User: The target is the SnoaL-like protein from Pseudomonadota, and the binder is a 64-residue minibinder.
Target sequence: MPNQDTLEQISDRQHIADLLYRSLRCTDEKHIDELQNCYTEELVIDFGEVKPPQQLAAKDLAAWARRAYALVKTQHMMFNVEITLDGDHASSLSCGHALHQRTDTGDFWHIYPRYEFGYSRTENGWRISRIKMTPVFEEGNPALLDEAWAATPTGSDTQ
Starting binder, the first template: MEEDVDEEAIEDMEEFIKEYFKNNPRYVERYLKILRKIRENAGNSEELKEELFFLYLQIILQFL

Structure prediction before any mutation:
């Protein structure tokens, strides 16, 4: 029966939901090493039919988050989560609210996209292995993260 | 040869920006301006490649 889950499937759904929410909390609390561990070593950024997917190392996502969010307070919220299991893979559909505020200026940028996440079972449990984001609504300053990122140097500008 | 690699990397990023944001000219304009600043301010090829990679990451991850 298509609606009848095994105990293992119920457990998988709970672990995946916890993983998804943990990744959002780690982002907002700036626990970036823990955030990196929410992903497979490499993950896919999915653009749907517009262009080929891009592969990204989780360590590079972590490095980006560390720089992009250094001056930015965030709160990520995920709603309407639907999880589909497929053996050692899974996916989720959801909508989200991502609130951003510059801690030094009070400027803000808030987005309300749709998300599709992919998940893979690894030796250490479920990990996020694919992200697809589709913009729906936004408000405020869409350059907020670019401005914050540019204000957080990674190297010397005085050469 | 290093100058050819640098120019190819800049052109690749420019093409990516134009294609990724083809339906949003405000984003295209913004990221091309940032790309120009990175090109002008990088002190060497290694610095240029590092900043181009972070720009790429910012573009693909900004809605996380």
């Amino acid at each position: 029966m298509p609606n009848q889950d095994t105990l293992e499937q119920i457990s998988d759904r709970q672990h995946i939901a916890d993983l998804l929410y943990r990744s959002l909390r780690c982002t907002d609390e700036k626990h970036i090493d823990e955030l990196q561990n929410c992903y497979t070593e490499e993950l896919v950024i999915d653009f749907g039919e517009v262009k080929p997917p891009q592969q990204l190392a989780a360590k590079d996502l972590a490095a980006w988050a560390r720089r992009a969010y250094a001056l930015v307070k965030t709160q990520h919220m995920m709603f309407n989560v639907e999880i589909t299991l497929d053996g050692d893979h899974a996916s989720s559909l959801s909508c989200g609210h991502a609130l951003h505020q510059r801690t030094d200026t009070g400027d803000f940028w808030h987005i309300y996209p749709r998300y599709e996440f992919g998940y893979s079972r690894t030796e250490n449990g479920w990990r996020i292995s694919r992200i697809k984001m589709t913009p729906v609504f936004e408000e405020g300053n869409p350059a907020l993260l670019d401005e914050a990122w540019a204000a957080t140097p990674t190297g010397s500008d005085t050469q | 040869m290093e100058e050819d690699v640098d120019e190819e990397a800049i052109e690749d990023m420019e093409e990516f920006i134009k294609e990724y944001f083809k339906n949003n000219p405000r984003y295209v304009e913004r990221y091309l301006k940032i790309l120009r600043k990175i090109r002008e301010n990088a002190g060497n090829s290694e610095e240029l490649k590092e900043e181009l990679f972070f720009l790429y990451l910012q573009i693909i991850l900004q809605f996380l």

Reply: Every structure and every outcome discussed here is computed from a model, not measured.

User: The first candidate carries R30A, E47D and L64F. What does each binder residue do beforehand?

Reply: R30, on the second helix, packs on target P142 and A143 and forms a salt bridge with D146. E47, on the third helix, has no steady contact. L64, at the chain's end, packs on I131, and its backbone hydrogen-bonds to H76.

The candidate is a predicted loss, so the template stays. A30 keeps only P142, while F64 reaches Y39, L61, F117 and I131. The whole pose shifts, and binder E51 loses its salt bridge with R67. One likely factor is that alanine has no charge to offer D146, though the three substitutions can't be separated.

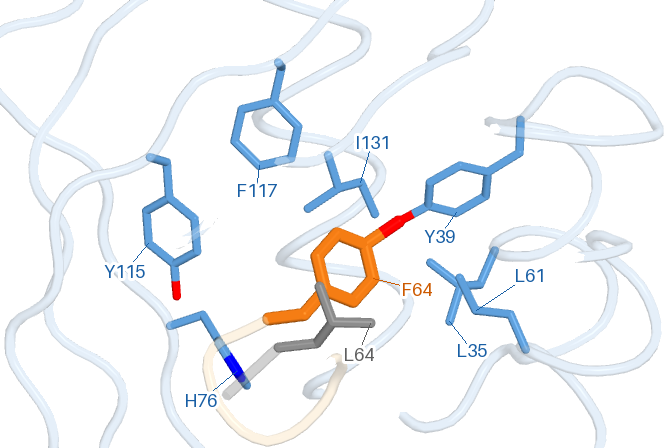
L64F in close-up, old side chain gray, new one orange and target residues blue, including Y39, L61, H76 and I131. Throughout, dashed lines are the polar contacts of just the one model drawn; the text follows the consensus of the predictions, so the two can differ.

User: Next, on the same template: E19R, R30K and L55S. What is at stake?

Reply: E19, on the first helix, only grazes target K51. R30 holds the D146 salt bridge and the P142 and A143 packing. L55, on the third helix, packs on W149.

A large predicted loss follows, and the template is unchanged. The model finds no placement it trusts, so there are no new contacts to read. R30K keeps the positive charge, so charge alone doesn't explain the result. L55S swaps a greasy side chain for a small polar one beside W149, which may contribute.

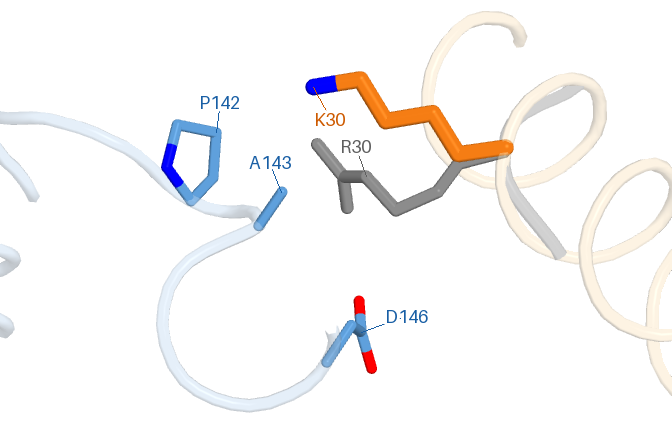
R30K laid onto the earlier design's pose, near target P142, A143 and D146.

User: Now E19R returns, this time with Y56F. What does Y56 do?

Reply: Y56, on the third helix, both packs on and hydrogen-bonds to target Q54. E19 still has only its marginal contact with K51.

This candidate is expected to reduce affinity, and it is not adopted. R19 gains hydrogen bonds to the backbone of E49 and V50, and F56 packs on F47 and Q54. But phenylalanine lacks the hydroxyl, so the side-chain bond to Q54 is gone, a plausible cost. The pose also shifts, and E51 again loses R67, so the blame remains shared.

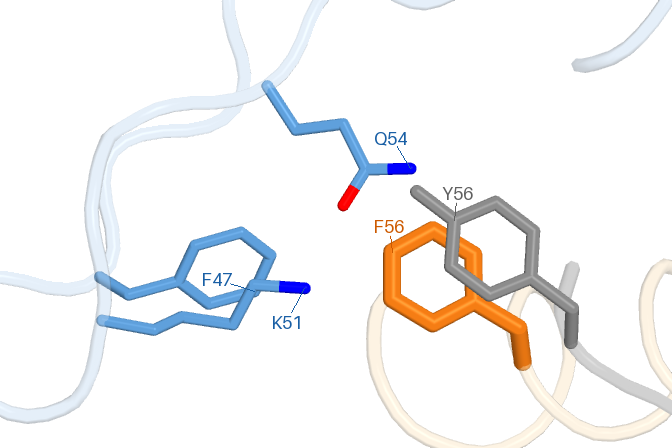
Y56F in close-up, with target F47, K51 and Q54.

User: What about Y20W with Q58M?

Reply: Y20, on the first helix, packs on target F47 and K51. Q58, on the third, hydrogen-bonds to W64 and D146.

Affinity is predicted to fall, and the template holds. W20 has little more than a glancing contact with K51. M58 packs on W64, L145 and W149, and R30 picks up a salt bridge with E147. The extra packing doesn't rescue the candidate, perhaps because methionine can't replace glutamine's hydrogen bonds.

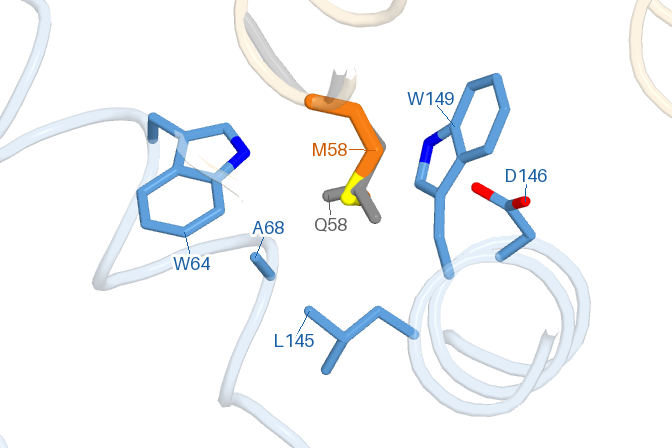
Q58M in close-up, with target W64, L145, D146 and W149 among the residues drawn.

User: The next candidate has three substitutions on the third helix: E47S, E51Q and L57F.

Reply: E47 has no steady contact. E51 forms a salt bridge with target R67, and L57 packs on D60 and W64.

The result is a large predicted loss, and nothing is carried forward. Without a reliable pose, the new contacts are unknown. E51Q removes the negative charge that pairs with R67, and L57F puts a bulkier ring into a packed site. Either could hurt, but the candidate doesn't say which.

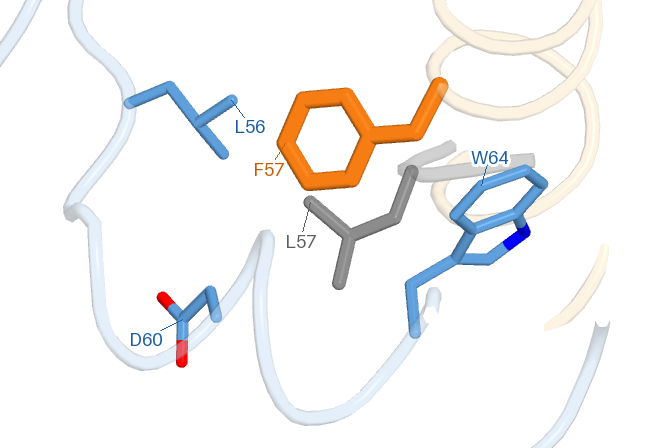
L57F in close-up, with target L56, D60 and W64.

User: And E19Y, F53Y and L55A together?

Reply: E19 grazes K51. F53, on the third helix, packs on target D60, and L55 packs on W149.

Predicted affinity drops sharply, so the template remains. Again the model settles on no dependable arrangement. L55A leaves less side chain to cover W149, one possible cause, while F53Y is a modest change whose own effect is hidden.

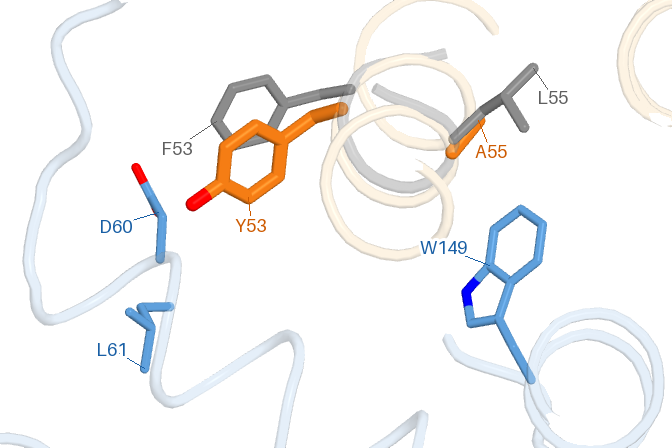
F53Y and L55A laid onto the earlier design's pose, with target D60, L61 and W149.

User: Suppose F53 becomes leucine instead: F53L with L61M.

Reply: F53 still packs on D60. L61, near the end of the third helix, packs on target I45, L56, L61 and W64, a greasy cluster.

The model again predicts a large loss, and both substitutions are dropped. No trustworthy pose emerges. Both replacements are hydrophobic, so polarity isn't the explanation; a difference in shape may be, but that is only an inference.

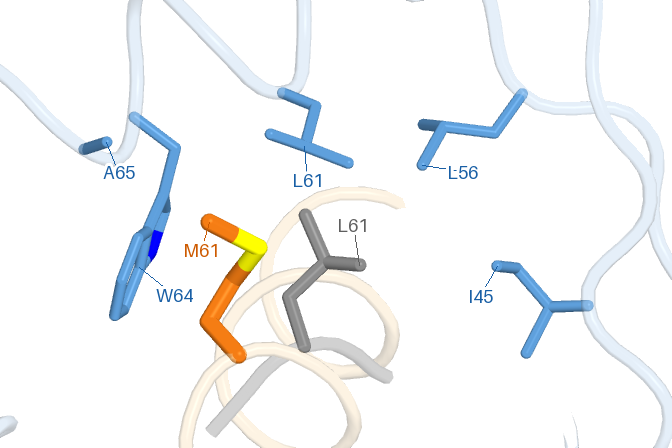
L61M in close-up, with target I45, L56, L61 and W64 among the residues drawn.

User: N23D and F63R come next. Where do they sit?

Reply: N23 is in a loop, without steady target contact. F63 is in the tail after the third helix, packing on target W109 and M133.

This is a predicted gain, so D23 and R63 join the template. R63 still packs on W109 and M133, as arginine's long side chain can. Elsewhere, I34 now packs on W149, and Q58 hydrogen-bonds to the backbone of L145. The contacts don't show which substitution matters more.

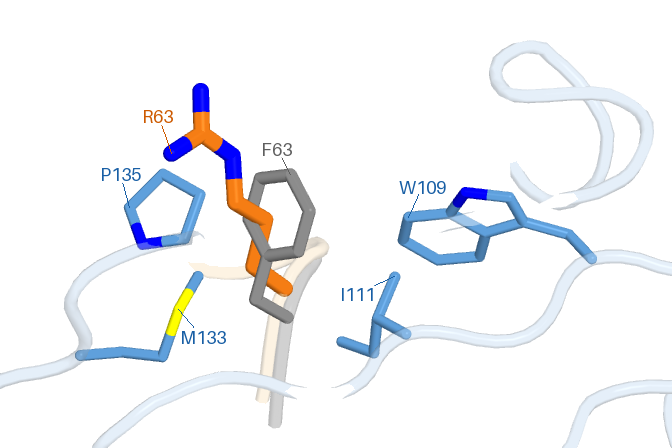
F63R in close-up, with target W109, I111, M133 and P135.

User: On that updated template, try L57V and L61H.

Reply: L57 packs on target D60 and W64, and L61 on I45, L56, L61 and W64.

A large loss is predicted, and the template keeps both leucines. There is no pose worth interpreting. Valine is smaller than leucine, and histidine is more polar in a mostly hydrophobic pocket, so weaker packing is a reasonable guess.

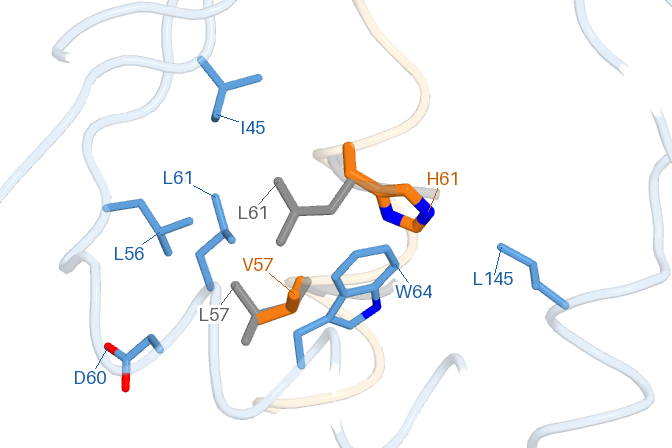
L61H and L57V laid onto the earlier design's pose, with target I45, L56, D60, L61 and W64 among the residues drawn.

User: And L57Q with L64I?

Reply: L57 has the same D60 and W64 packing. L64 packs on target I131, with its backbone bonded to H76.

The candidate is expected to reduce affinity greatly, so neither substitution is kept. The model offers no dependable contacts. Glutamine's polarity suits W64's neighborhood less well than leucine, a likely contributor. L64I is a much subtler change, and its share can't be told.

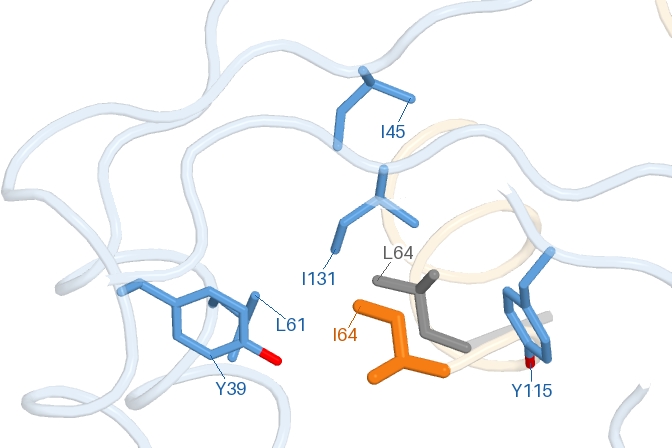
L64I in close-up, with target Y39, I45, L61, Y115 and I131.

User: Now Y31F, I34Q and F54V. What do the originals hold?

Reply: Y31, on the second helix, packs on and hydrogen-bonds to target D146. I34, on the same helix, packs on D146 and W149. F54, on the third helix, packs on W64, R67, A68 and W149.

It is another large predicted loss, and the template stands. With no settled pose, the reason must be inferred: V54 is much smaller than phenylalanine and would probably cover less of that surface. Y31F and I34Q may also contribute.

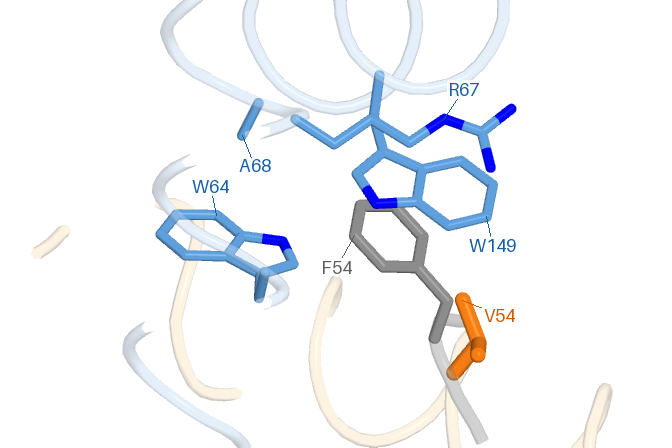
F54V in close-up, with target W64, R67, A68 and W149.

User: Y31F appears again, now beside I60T.

Reply: Y31 has its packing and hydrogen bond at D146. I60, on the third helix, packs on target F47 and Q54.

Predicted affinity falls heavily, and the template doesn't change. This time the pose is readable. F31 still packs on D146 but has lost the hydrogen bond, as expected without a hydroxyl. T60 hydrogen-bonds to Q54 but no longer packs on F47. F54 also loses R67 and A68, so the damage isn't confined to the substituted sites.

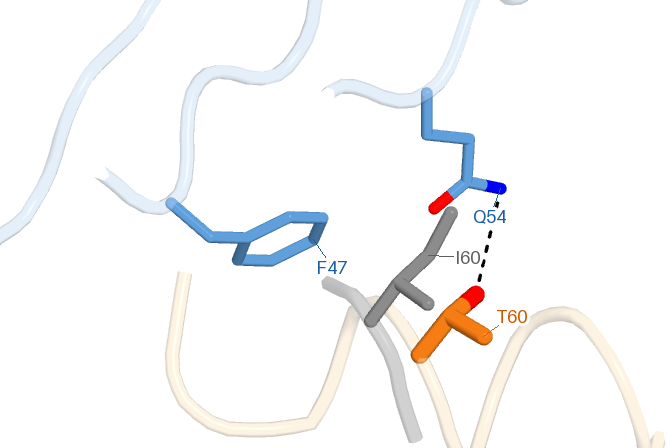
I60T in close-up, with target F47 and Q54.

User: What of N41K and Q58H?

Reply: N41, on the second helix, has no steady contact. Q58 hydrogen-bonds to W64, D146 and the backbone of L145, and packs on W149.

The pair is a predicted gain, so K41 and H58 enter the template. H58 keeps the hydrogen bonds to W64 and D146 and packs on L145 and W149. Histidine can combine polar bonding with ring packing, which may suit this spot better than methionine did. K41 still shows no steady contact, so its part is unclear.

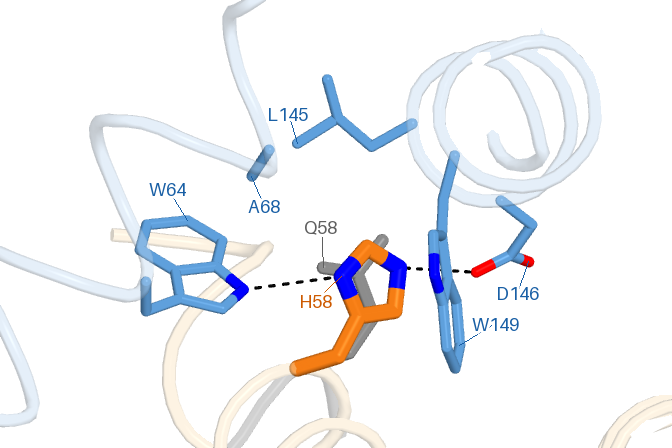
Q58H in close-up, with target W64, A68, L145, D146 and W149.

User: Then Y31L with F53N?

Reply: Y31 packs on and hydrogen-bonds to D146, while F53 packs on D60.

The prediction is a large loss, and both originals stay. Neither L31 nor N53 keeps a steady target contact. Leucine can't hydrogen-bond to D146 through its side chain, and asparagine is smaller than phenylalanine, so both sites plausibly suffer.

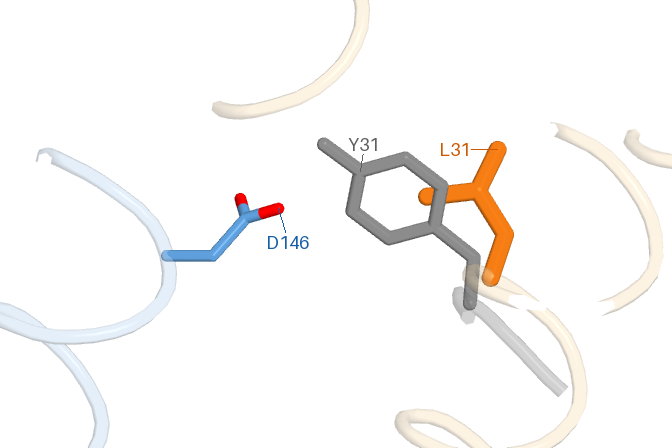
Y31L in close-up, with target D146.

User: On the first helix, how about Y20F and F21I?

Reply: In the current template, Y20 packs on target K51 and hydrogen-bonds to it through its backbone. F21 only brushes K51.

This is a predicted loss, and the template is retained. Yet F20 packs on both F47 and K51 and keeps the backbone bond, while D23 gains a salt bridge with K51. I21 has no steady contact, and elsewhere I38 loses W149 and L64 loses I45. The contacts don't clearly explain the result.

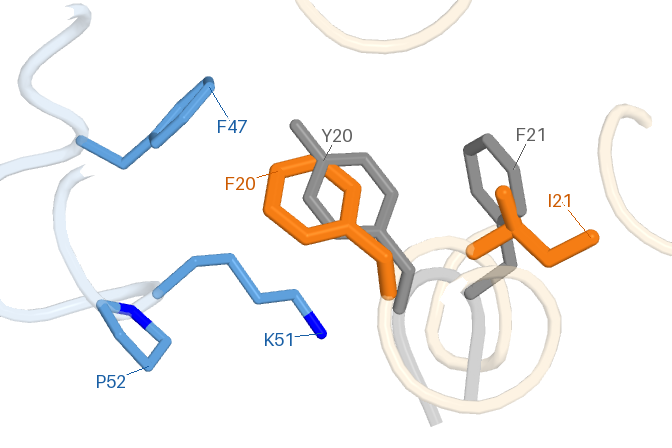
Y20F and F21I in close-up, with target F47, K51 and P52.

User: Next, I34M and R63E.

Reply: I34 packs on D146 and W149. R63 packs on W109 and now also forms a salt bridge with target E138.

A large drop in affinity is predicted, so R63 and I34 stay. M34 keeps the same contacts as isoleucine. E63 packs on W109 and M133 but loses the salt bridge. A likely reason is charge: glutamate places a negative group near the negative E138.

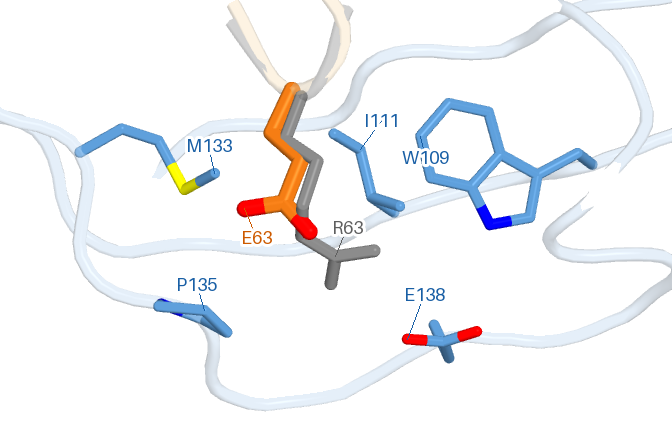
R63E in close-up, with target W109, I111, M133, P135 and E138.

User: And Y20F, Y31K and F54M?

Reply: Y20 has its packing and backbone bond at K51. Y31 packs on and hydrogen-bonds to D146. F54 packs on W64, R67 and W149.

The candidate is expected to enhance affinity, and all three substitutions are carried forward. F20 packs on F47 and K51, though the backbone bond is gone. K31 packs on D146 and forms a salt bridge with it, and M54 keeps R67 and W149 but not W64. The new opposite-charge pair at D146 is a plausible source of the gain, despite I38 and L55 losing W149.

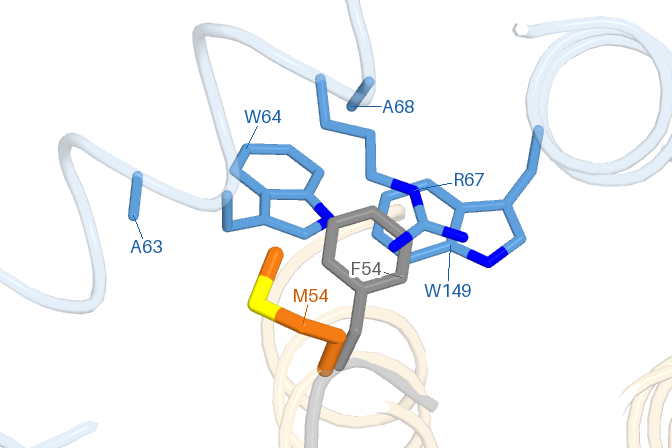
F54M in close-up, with target A63, W64, R67, A68 and W149.

User: Which design is the overall best?

Reply: This last one, with a large predicted gain over the start. It carries Y20F, N23D, Y31K, N41K, F54M, Q58H and F63R.
Final sequence: MEEDVDEEAIEDMEEFIKEFFKDNPRYVERKLKILRKIREKAGNSEELKEELFMLYLHIILQRL

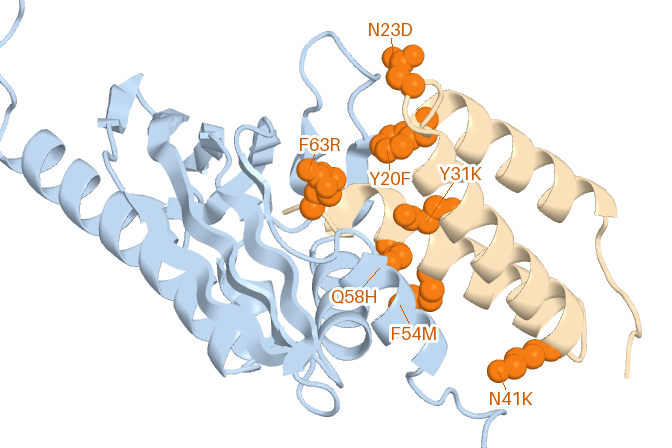
The whole final complex, target pale blue and binder pale orange, with the side chains that differ from the start as orange spheres.

User: So what does this target want from a binder?

Reply: The predictions favor a greasy third helix with charges around it. Since substitutions always came in groups, each lesson is provisional.

Keep leucine at 57 and 61, facing D60, W64 and the I45, L56 and L61 cluster. Every candidate that changed either was a large predicted loss, whether the replacement was bulkier, smaller or polar. F53, against D60, has the same history. At 54, methionine is accepted in the best design, whereas valine appeared only in a losing candidate.

Around D146, favor positive charge and polar contacts. K31 and R30 both form salt bridges with it, and H58 hydrogen-bonds to it and to W64. Candidates with phenylalanine or leucine at 31, or methionine at 58, fared worse. R30K also sat in a losing candidate, so lysine isn't a proven stand-in for arginine there.

At the edges, match opposite charges: E51 with R67, R63 with E138, and K41 with D157, a pair seen in the final model. Avoid glutamate at 63. Y56 is worth keeping for its hydrogen bond to Q54. At 20, an aromatic ring over F47 and K51 is reasonable, but phenylalanine appears in both a losing and a winning candidate, so its own effect is unsettled.